# Side-chain changes in a minibinder against an ATP synthase delta/epsilon domain

The binder covers a patch of β-strands and neighboring loops, where hydrophobic side chains lie among polar and charged ones. This surface belongs to a Patescibacteria group protein containing the N-terminal domain of the ATP synthase F1 delta/epsilon subunit.

Target sequence: MSTSAKEFTVRVISPDERLWEGQAVSVSSENSAGKFDILPQHANFVTIIKNTPIVVRTATTGNKTLKYKNAVIVVNYNKVAIYAEL

Starting binder, 68 residues: SPLTPSEEKAVVVEALKAIPGIERGKALFTVYKVLRKEGISKEEFLRNARGVASKEALEYLLKKIAEQ

Modelled complex:
């Protein structure tokens, strides 16, 4: 059975601490261009999110809704890093 | 082969080139603050940032770093 790319790693990090890390099936938010969804195998992508919910969906534990004054989301292949300012 | 921690930080900085204008400078500064706490030197970060920053973005970044 081949491994399916149904999940990807999300890391949420601030200057003071690593806030969360886990596997996600999607990350959604809204930037100046509009709403977006990051799914597995998403193209490399970077955006800034200000005072806007970031929803991380997991297969098993439901959704995480994150909101930061400023955040930078960096998608690099199967890894998503969210650099957050609380 | 997996990337070293330094190479991973450089990849993150390189990705920010996709952000236009002054917003790239803002993103660079947000990432700078995190990576400094994770051990990147100011010199190493700026070396990577100069490779990807526009003049406007670099000016913003340097101003914010000096204000710390």
């Amino acid at each position: 059975m081949s491994t399916s790319a149904k999940e990807f790693t999300v890391r949420v990090i601030s200057p003071d601490e690593r806030l969360w890390e886990g596997q996600a099936v999607s990350v959604s938010s809204e930037n100046s261009a509009g709403k977006f969804d990051i799914l597995p195998q998403h193209a490399n992508f970077v955006t800034i999110i200000k005072n806007t919910p970031i929803v991380v969906r997991t297969a098993t534990t439901g959704n995480k809704t994150l909101k930061y004054k400023n955040a930078v989301i960096v998608v690099n292949y199967n890894k998503v890093a969210i650099y957050a300012e609380l | 082969s997996p990337l070293t921690p330094s190479e991973e930080k450089a990849v993150v900085v390189e990705a920010l080139k996709a952000i236009p204008g002054i917003e790239r400078g803002k993103a660079l500064f947000t990432v700078y603050k995190v990576l400094r706490k994770e051990g990147i030197s100011k010199e190493e970060f700026l070396r990577n940032a100069r490779g990807v920053a526009s003049k406007e973005a670099l000016e913003y970044l340097l101003k914010k770093i000096a204000e710390q």

The binder meets the target through its first two helices and the loop between them. All structures and outcomes here come from computational predictions of the interface, not from measurements. Each step changes the baseline, the best design so far, and is compared with it.

## Step 1: A15S and L16V

Problem: What happens when Ala15 becomes serine and Leu16 becomes valine in the binder's first helix?

Solution: The variant ranks lower, so neither change is kept. Both original residues lightly touch target Val46 and Val74, and Leu16 also reaches target Val72. The variant has no reliable placement. A hydroxyl may suit these valines poorly, and a shorter side chain may fall short of them, but the effects cannot be separated.

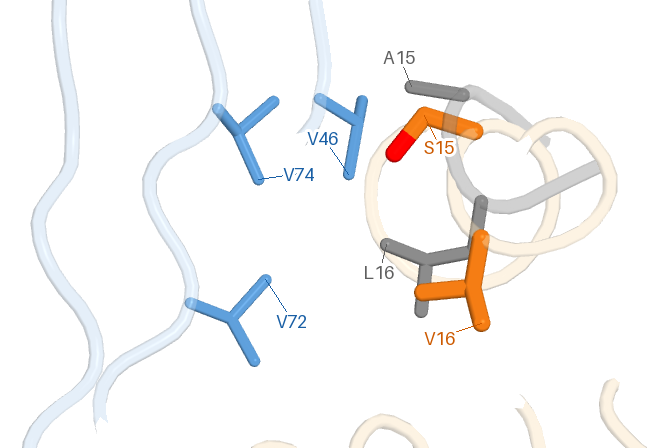
A15S and L16V beside target Val46, Val72 and Val74, with old side chains gray, new ones orange and target residues blue. Only one of the repeated predictions is pictured each time, with dashes for its possible hydrogen bonds; only those that persist from model to model count as bonds in the text.

## Step 2: V12F and V34D

Problem: How does the binder fare with phenylalanine for Val12 in helix 1 and aspartate for Val34 in helix 2?

Solution: It is a poorer predicted binder, and the baseline stands. Val12 rests on target Tyr83, while Val34 nestles among target Ile13, Ser14, Pro15 and Tyr83. The new contacts are uncertain. Burying a charge at position 34 is plausibly costly, though the phenylalanine may also contribute.

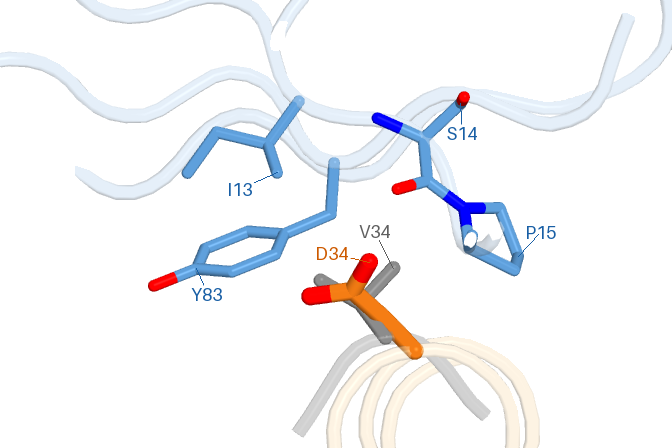
V34D, overlaid on the baseline's pose, with target Ile13, Ser14, Pro15 and Tyr83.

## Step 3: V34F

Problem: What if binder Val34 alone changes, this time to phenylalanine?

Solution: Weaker binding is expected, so valine stays. Its packing against target Ile13, Ser14, Pro15 and Tyr83 gives way to an uncertain arrangement. Since both side chains are hydrophobic, the ring's size or shape is the likely difficulty.

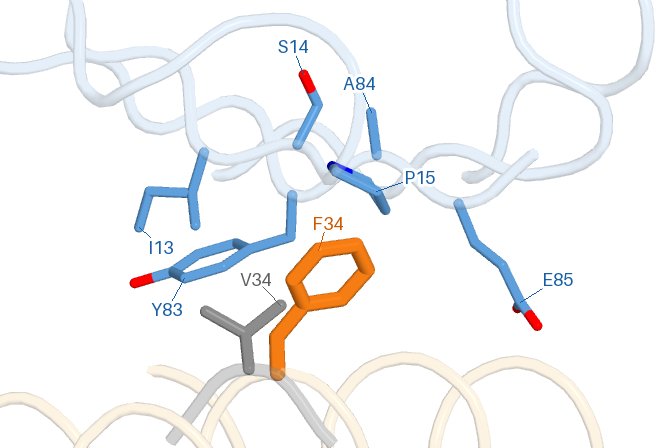
V34F among target Ile13, Ser14, Pro15, Tyr83, Ala84 and Glu85.

## Step 4: K33F

Problem: Where does the design rank with phenylalanine replacing Lys33 in helix 2?

Solution: It ranks far lower, and the change is dropped. Lys33 forms a salt bridge with target Glu85, which an uncharged ring cannot do. The variant cannot be placed with confidence, suggesting that this charge pair helps position the helix.

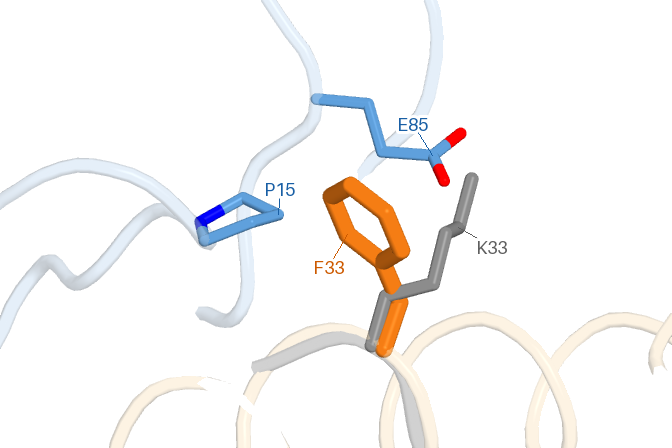
K33F, superimposed on the baseline's pose, near target Pro15 and Glu85.

## Step 5: E23P

Problem: What follows from replacing Glu23, in the binder's second helix, with proline?

Solution: The result is a much poorer predicted binder, so Glu23 remains. It only grazes target Ile48 and Lys50, and the variant's position is unresolved, so contacts hardly explain the loss. Proline lacks an amide hydrogen and restricts the backbone, which may disturb the helix.

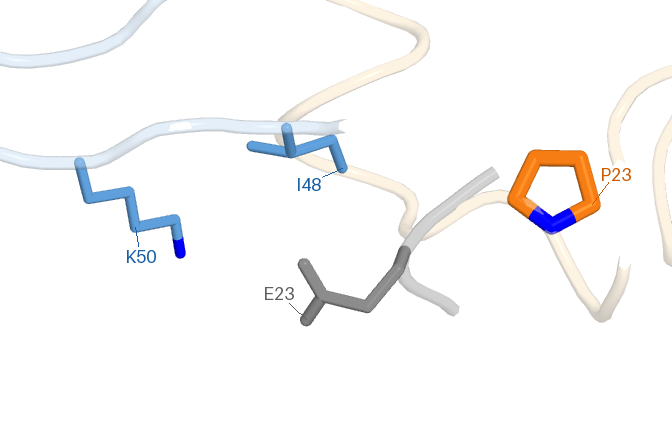
E23P, laid onto the baseline's pose, beside target Ile48 and Lys50.

## Step 6: A15W and E38F

Problem: How do tryptophan for Ala15 in helix 1 and phenylalanine for Glu38 in helix 2 affect the binder?

Solution: The pair ranks lower and is set aside. Ala15 brushes target Val46 and Val74, and Glu38 forms a salt bridge with target Arg11. No dependable contacts emerge for either ring. The tryptophan could be too bulky, or the phenylalanine ill suited beside arginine.

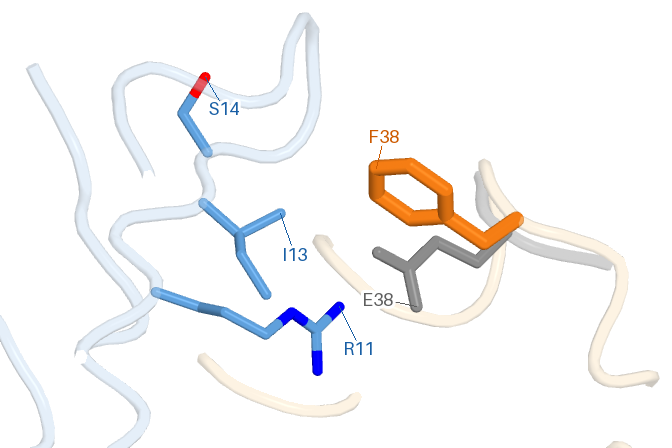
E38F, overlaid on the baseline's pose, with target Arg11, Ile13 and Ser14.

## Step 7: L16I

Problem: Does exchanging the binder's Leu16 for its isomer, isoleucine, matter?

Solution: Yes, the variant is expected to be a weaker binder, and leucine is retained. Leu16 makes only glancing contact with target Val46, Val72 and Val74, yet with isoleucine the placement becomes doubtful. Like the valine in step 1, isoleucine branches next to the backbone, a shape that may fit this helical position less well.

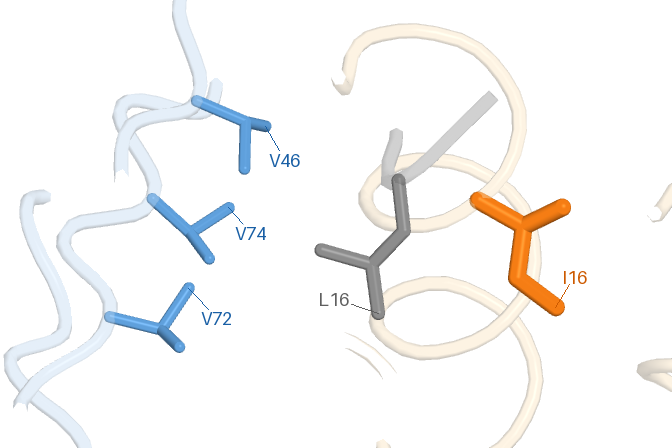
L16I facing target Val46, Val72 and Val74.

## Step 8: A27V

Problem: What is the effect of enlarging Ala27 to valine in the binder's second helix?

Solution: The design becomes a poorer predicted binder, so alanine stays. Its methyl group sits against target Ile48, whereas valine yields no trustworthy arrangement. The helix probably approaches too closely here to accommodate more bulk.

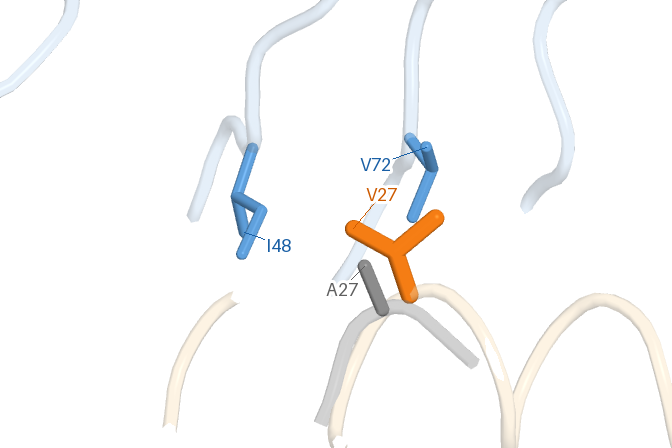
A27V, superimposed on the baseline's pose, with target Ile48 and Val72.

## Step 9: V11H

Problem: How does histidine compare with the binder's Val11 in helix 1?

Solution: The two rank about the same, and the baseline keeps valine. Val11 scarcely reaches target Asn76, while histidine lies against it and forms a hydrogen bond. Binder Lys26 also ceases to sit close to the like-charged target Lys50. These apparent gains bring no clear benefit, perhaps because the new bond merely replaces bonds to water.

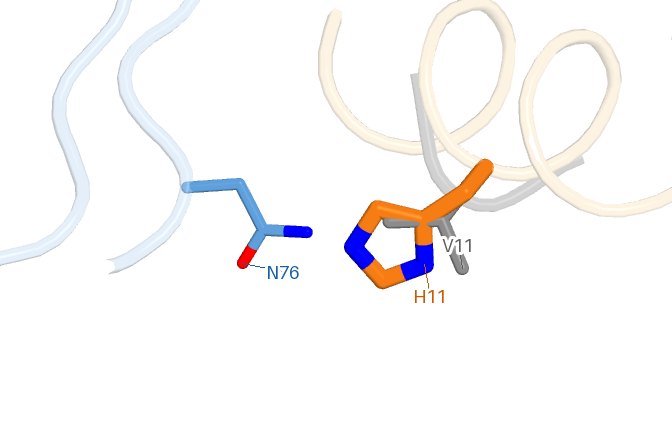
V11H beside target Asn76.

## Step 10: E8D and V31F

Problem: What results when binder Glu8 in helix 1 becomes aspartate and Val31 in helix 2 becomes phenylalanine?

Solution: Much weaker binding is predicted, and both changes are discarded. Glu8 forms a salt bridge with target Lys79, and Val31 presses against target Val72 and Tyr83. The variant's contacts cannot be assigned reliably. Aspartate may be too short for the bridge, the ring may crowd the strands, or both.

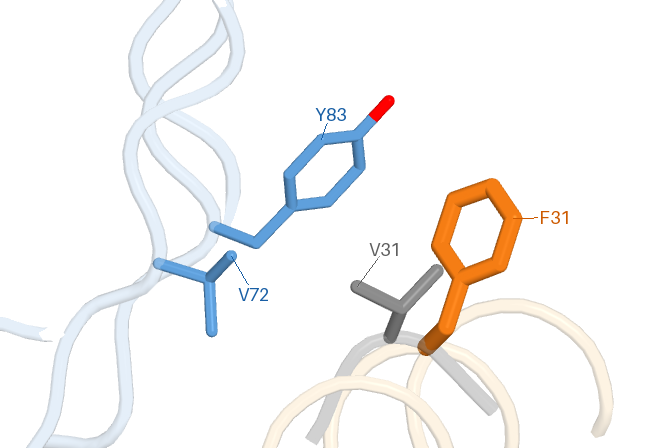
V31F, laid onto the baseline's pose, with target Val72 and Tyr83.

## Step 11: A15L

Problem: How does the binder respond to leucine in place of Ala15 in helix 1?

Solution: It is a better predicted binder and becomes the baseline. Alanine skims only target Val46 and Val74; leucine extends that light contact to target Asn44, Val75 and Asn76. Elsewhere, binder Val12 gains packing against target Val74, and binder Thr30 gains a hydrogen bond to target Asn70. Leucine may fill spare room and help seat both helices.

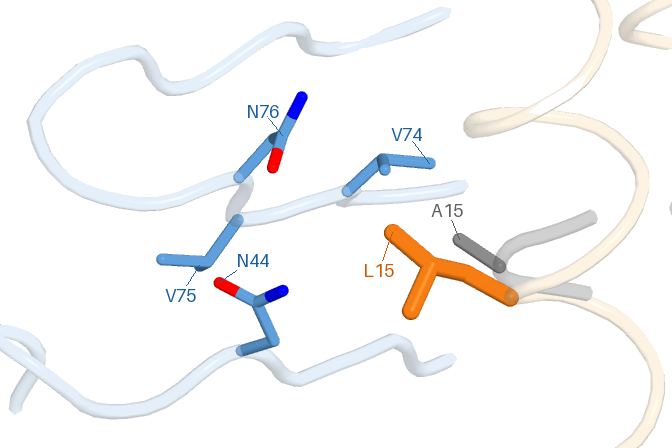
A15L with target Asn44, Val74, Val75 and Asn76.

## Step 12: E8W

Problem: What does tryptophan do in place of Glu8 in the binder's first helix?

Solution: The design ranks far lower, so glutamate remains. In this baseline Glu8 only just reaches target Lys79, and the variant has no convincing placement. So faint a contact explains little, though the large ring or the lost negative charge could be responsible.

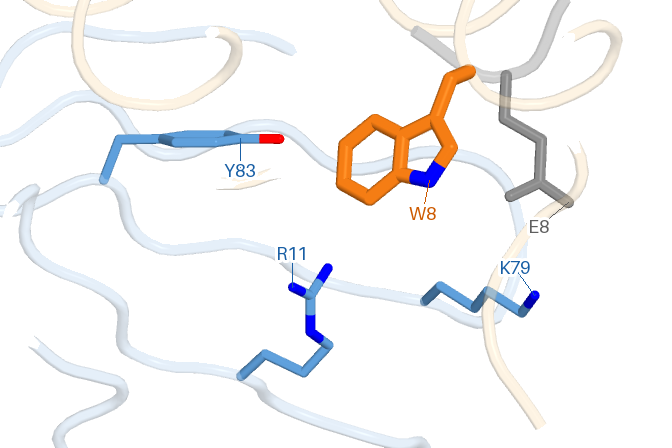
E8W, overlaid on the baseline's pose, near target Arg11, Lys79 and Tyr83.

## Step 13: L35F and E38Q

Problem: What happens when Leu35 becomes phenylalanine and Glu38 becomes glutamine, both in the binder's second helix?

Solution: This is expected to be a much stronger binder, and both changes enter the baseline. Leu35 merely grazes target Tyr83, whereas phenylalanine packs against it. Position 38 trades its salt bridge with target Arg11 for a light touch on target Ile13, and binder Thr30 loses a hydrogen bond to target Glu85. Aromatic packing may outweigh these losses, but neither change is tested alone.

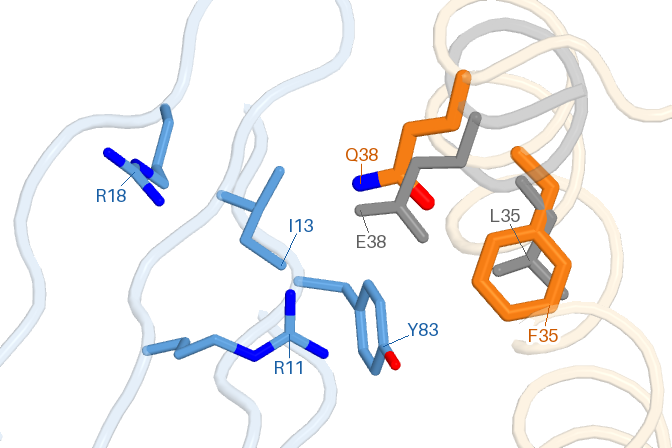
L35F and E38Q with target Arg11, Ile13, Arg18 and Tyr83.

## Step 14: L15T

Problem: How does threonine compare with the leucine now at binder position 15?

Solution: It makes a far poorer predicted binder, and leucine stays. Leu15 by now rests against target Asn76, while threonine leaves the binder's position in doubt. Together with the earlier alanine and serine designs, this suggests that short side chains lack the reach this site favors.

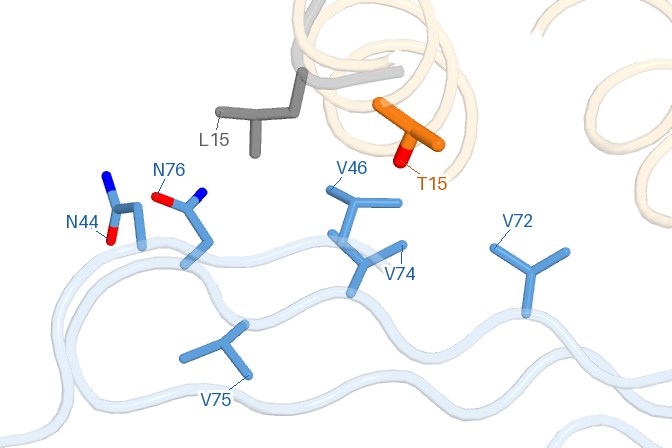
L15T among target Asn44, Val46, Val72, Val74, Val75 and Asn76.

## Step 15: I19L

Problem: Does exchanging Ile19 for leucine, in the loop between the binder's helices, matter?

Solution: Yes, the variant ranks higher and becomes the baseline. Both residues lie against target Val46 and Ile48, so the local partners do not explain the gain. However, binder Thr30 regains its hydrogen bond to target Glu85, and binder Lys26 is no longer close to target Lys50. Leucine's shape may let the second helix settle more favorably.

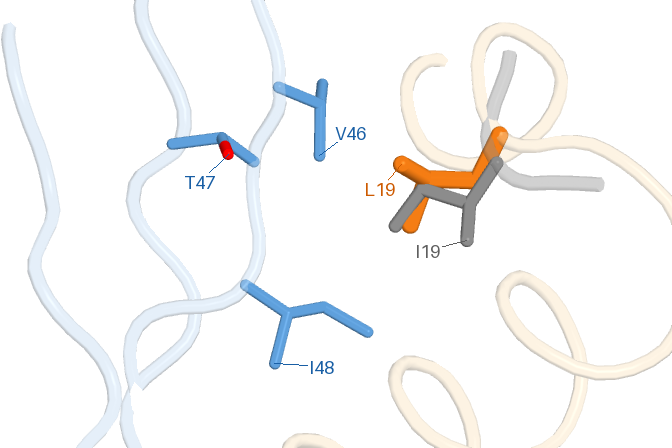
I19L beside target Val46, Thr47 and Ile48.

## Step 16: A27L and V34F

Problem: Where does the binder rank with leucine for Ala27 and phenylalanine for Val34 in helix 2?

Solution: It ranks far lower, and neither change is kept. Ala27 fits against target Ile48 and Val72, and Val34 against target Ile13, Ser14, Pro15 and Tyr83. No reliable arrangement emerges for the variant. Crowding would agree with steps 3 and 8, although each change's share is unknown.

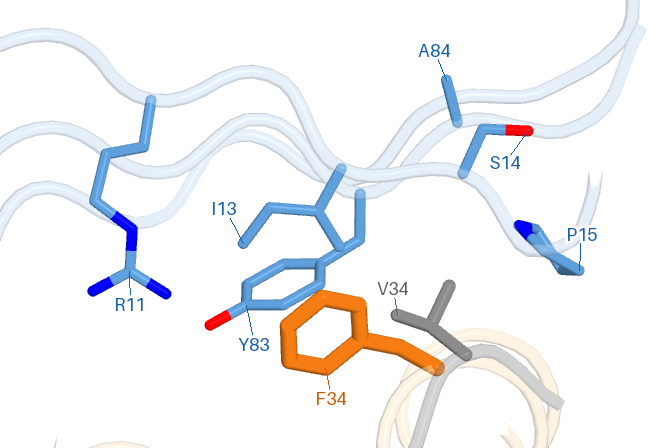
V34F, superimposed on the baseline's pose, with target Arg11, Ile13, Ser14, Pro15, Tyr83 and Ala84.

## The resulting design

The best design in the series carries A15L, I19L, L35F and E38Q. It is a far better predicted binder than the start, and its interface is modelled with confidence.

Final sequence: SPLTPSEEKAVVVELLKALPGIERGKALFTVYKVFRKQGISKEEFLRNARGVASKEALEYLLKKIAEQ

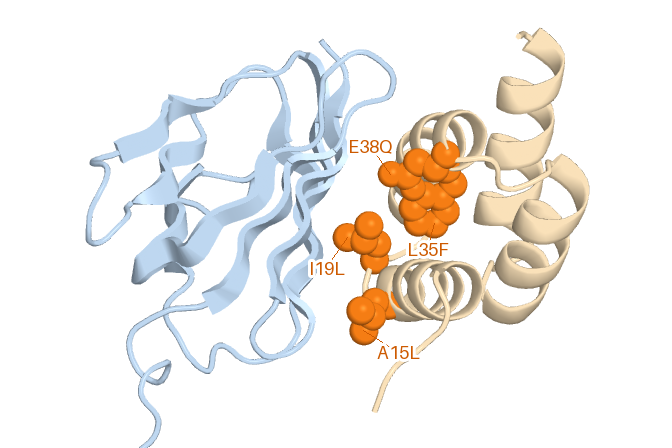
The whole final complex, with the target pale blue, the binder pale orange and the side chains that differ from the start as orange spheres.

## What this target wants from a binder

The predictions favor hydrophobic side chains closely matched to the available space. On one side, binder Leu15 covers target Val74 and Asn76, binder Leu19 covers target Val46 and Ile48, and leucine is also preferred at position 16. Target Tyr83 is a hub, contacted by binder Val12, Thr30, Val31, Val34 and the aromatic Phe35. Compact residues are favored at binder positions 27 and 34: alanine against target Ile48 and Val72, and valine against target Ile13 through Pro15.

Polar contacts border this core. Binder Thr30 hydrogen-bonds to target Asn70 and Glu85, while binder Lys33 and Lys37 form salt bridges with target Glu85 and Asp16, respectively. The bridge to target Arg11 appears dispensable, at least when binder Gln38 accompanies Phe35.

In the binder, the predictions argue against extra bulk at 27 or 34, short side chains at 15, branching next to the backbone at 16 or 19, proline at 23, and aromatic replacements for Glu8 or Lys33.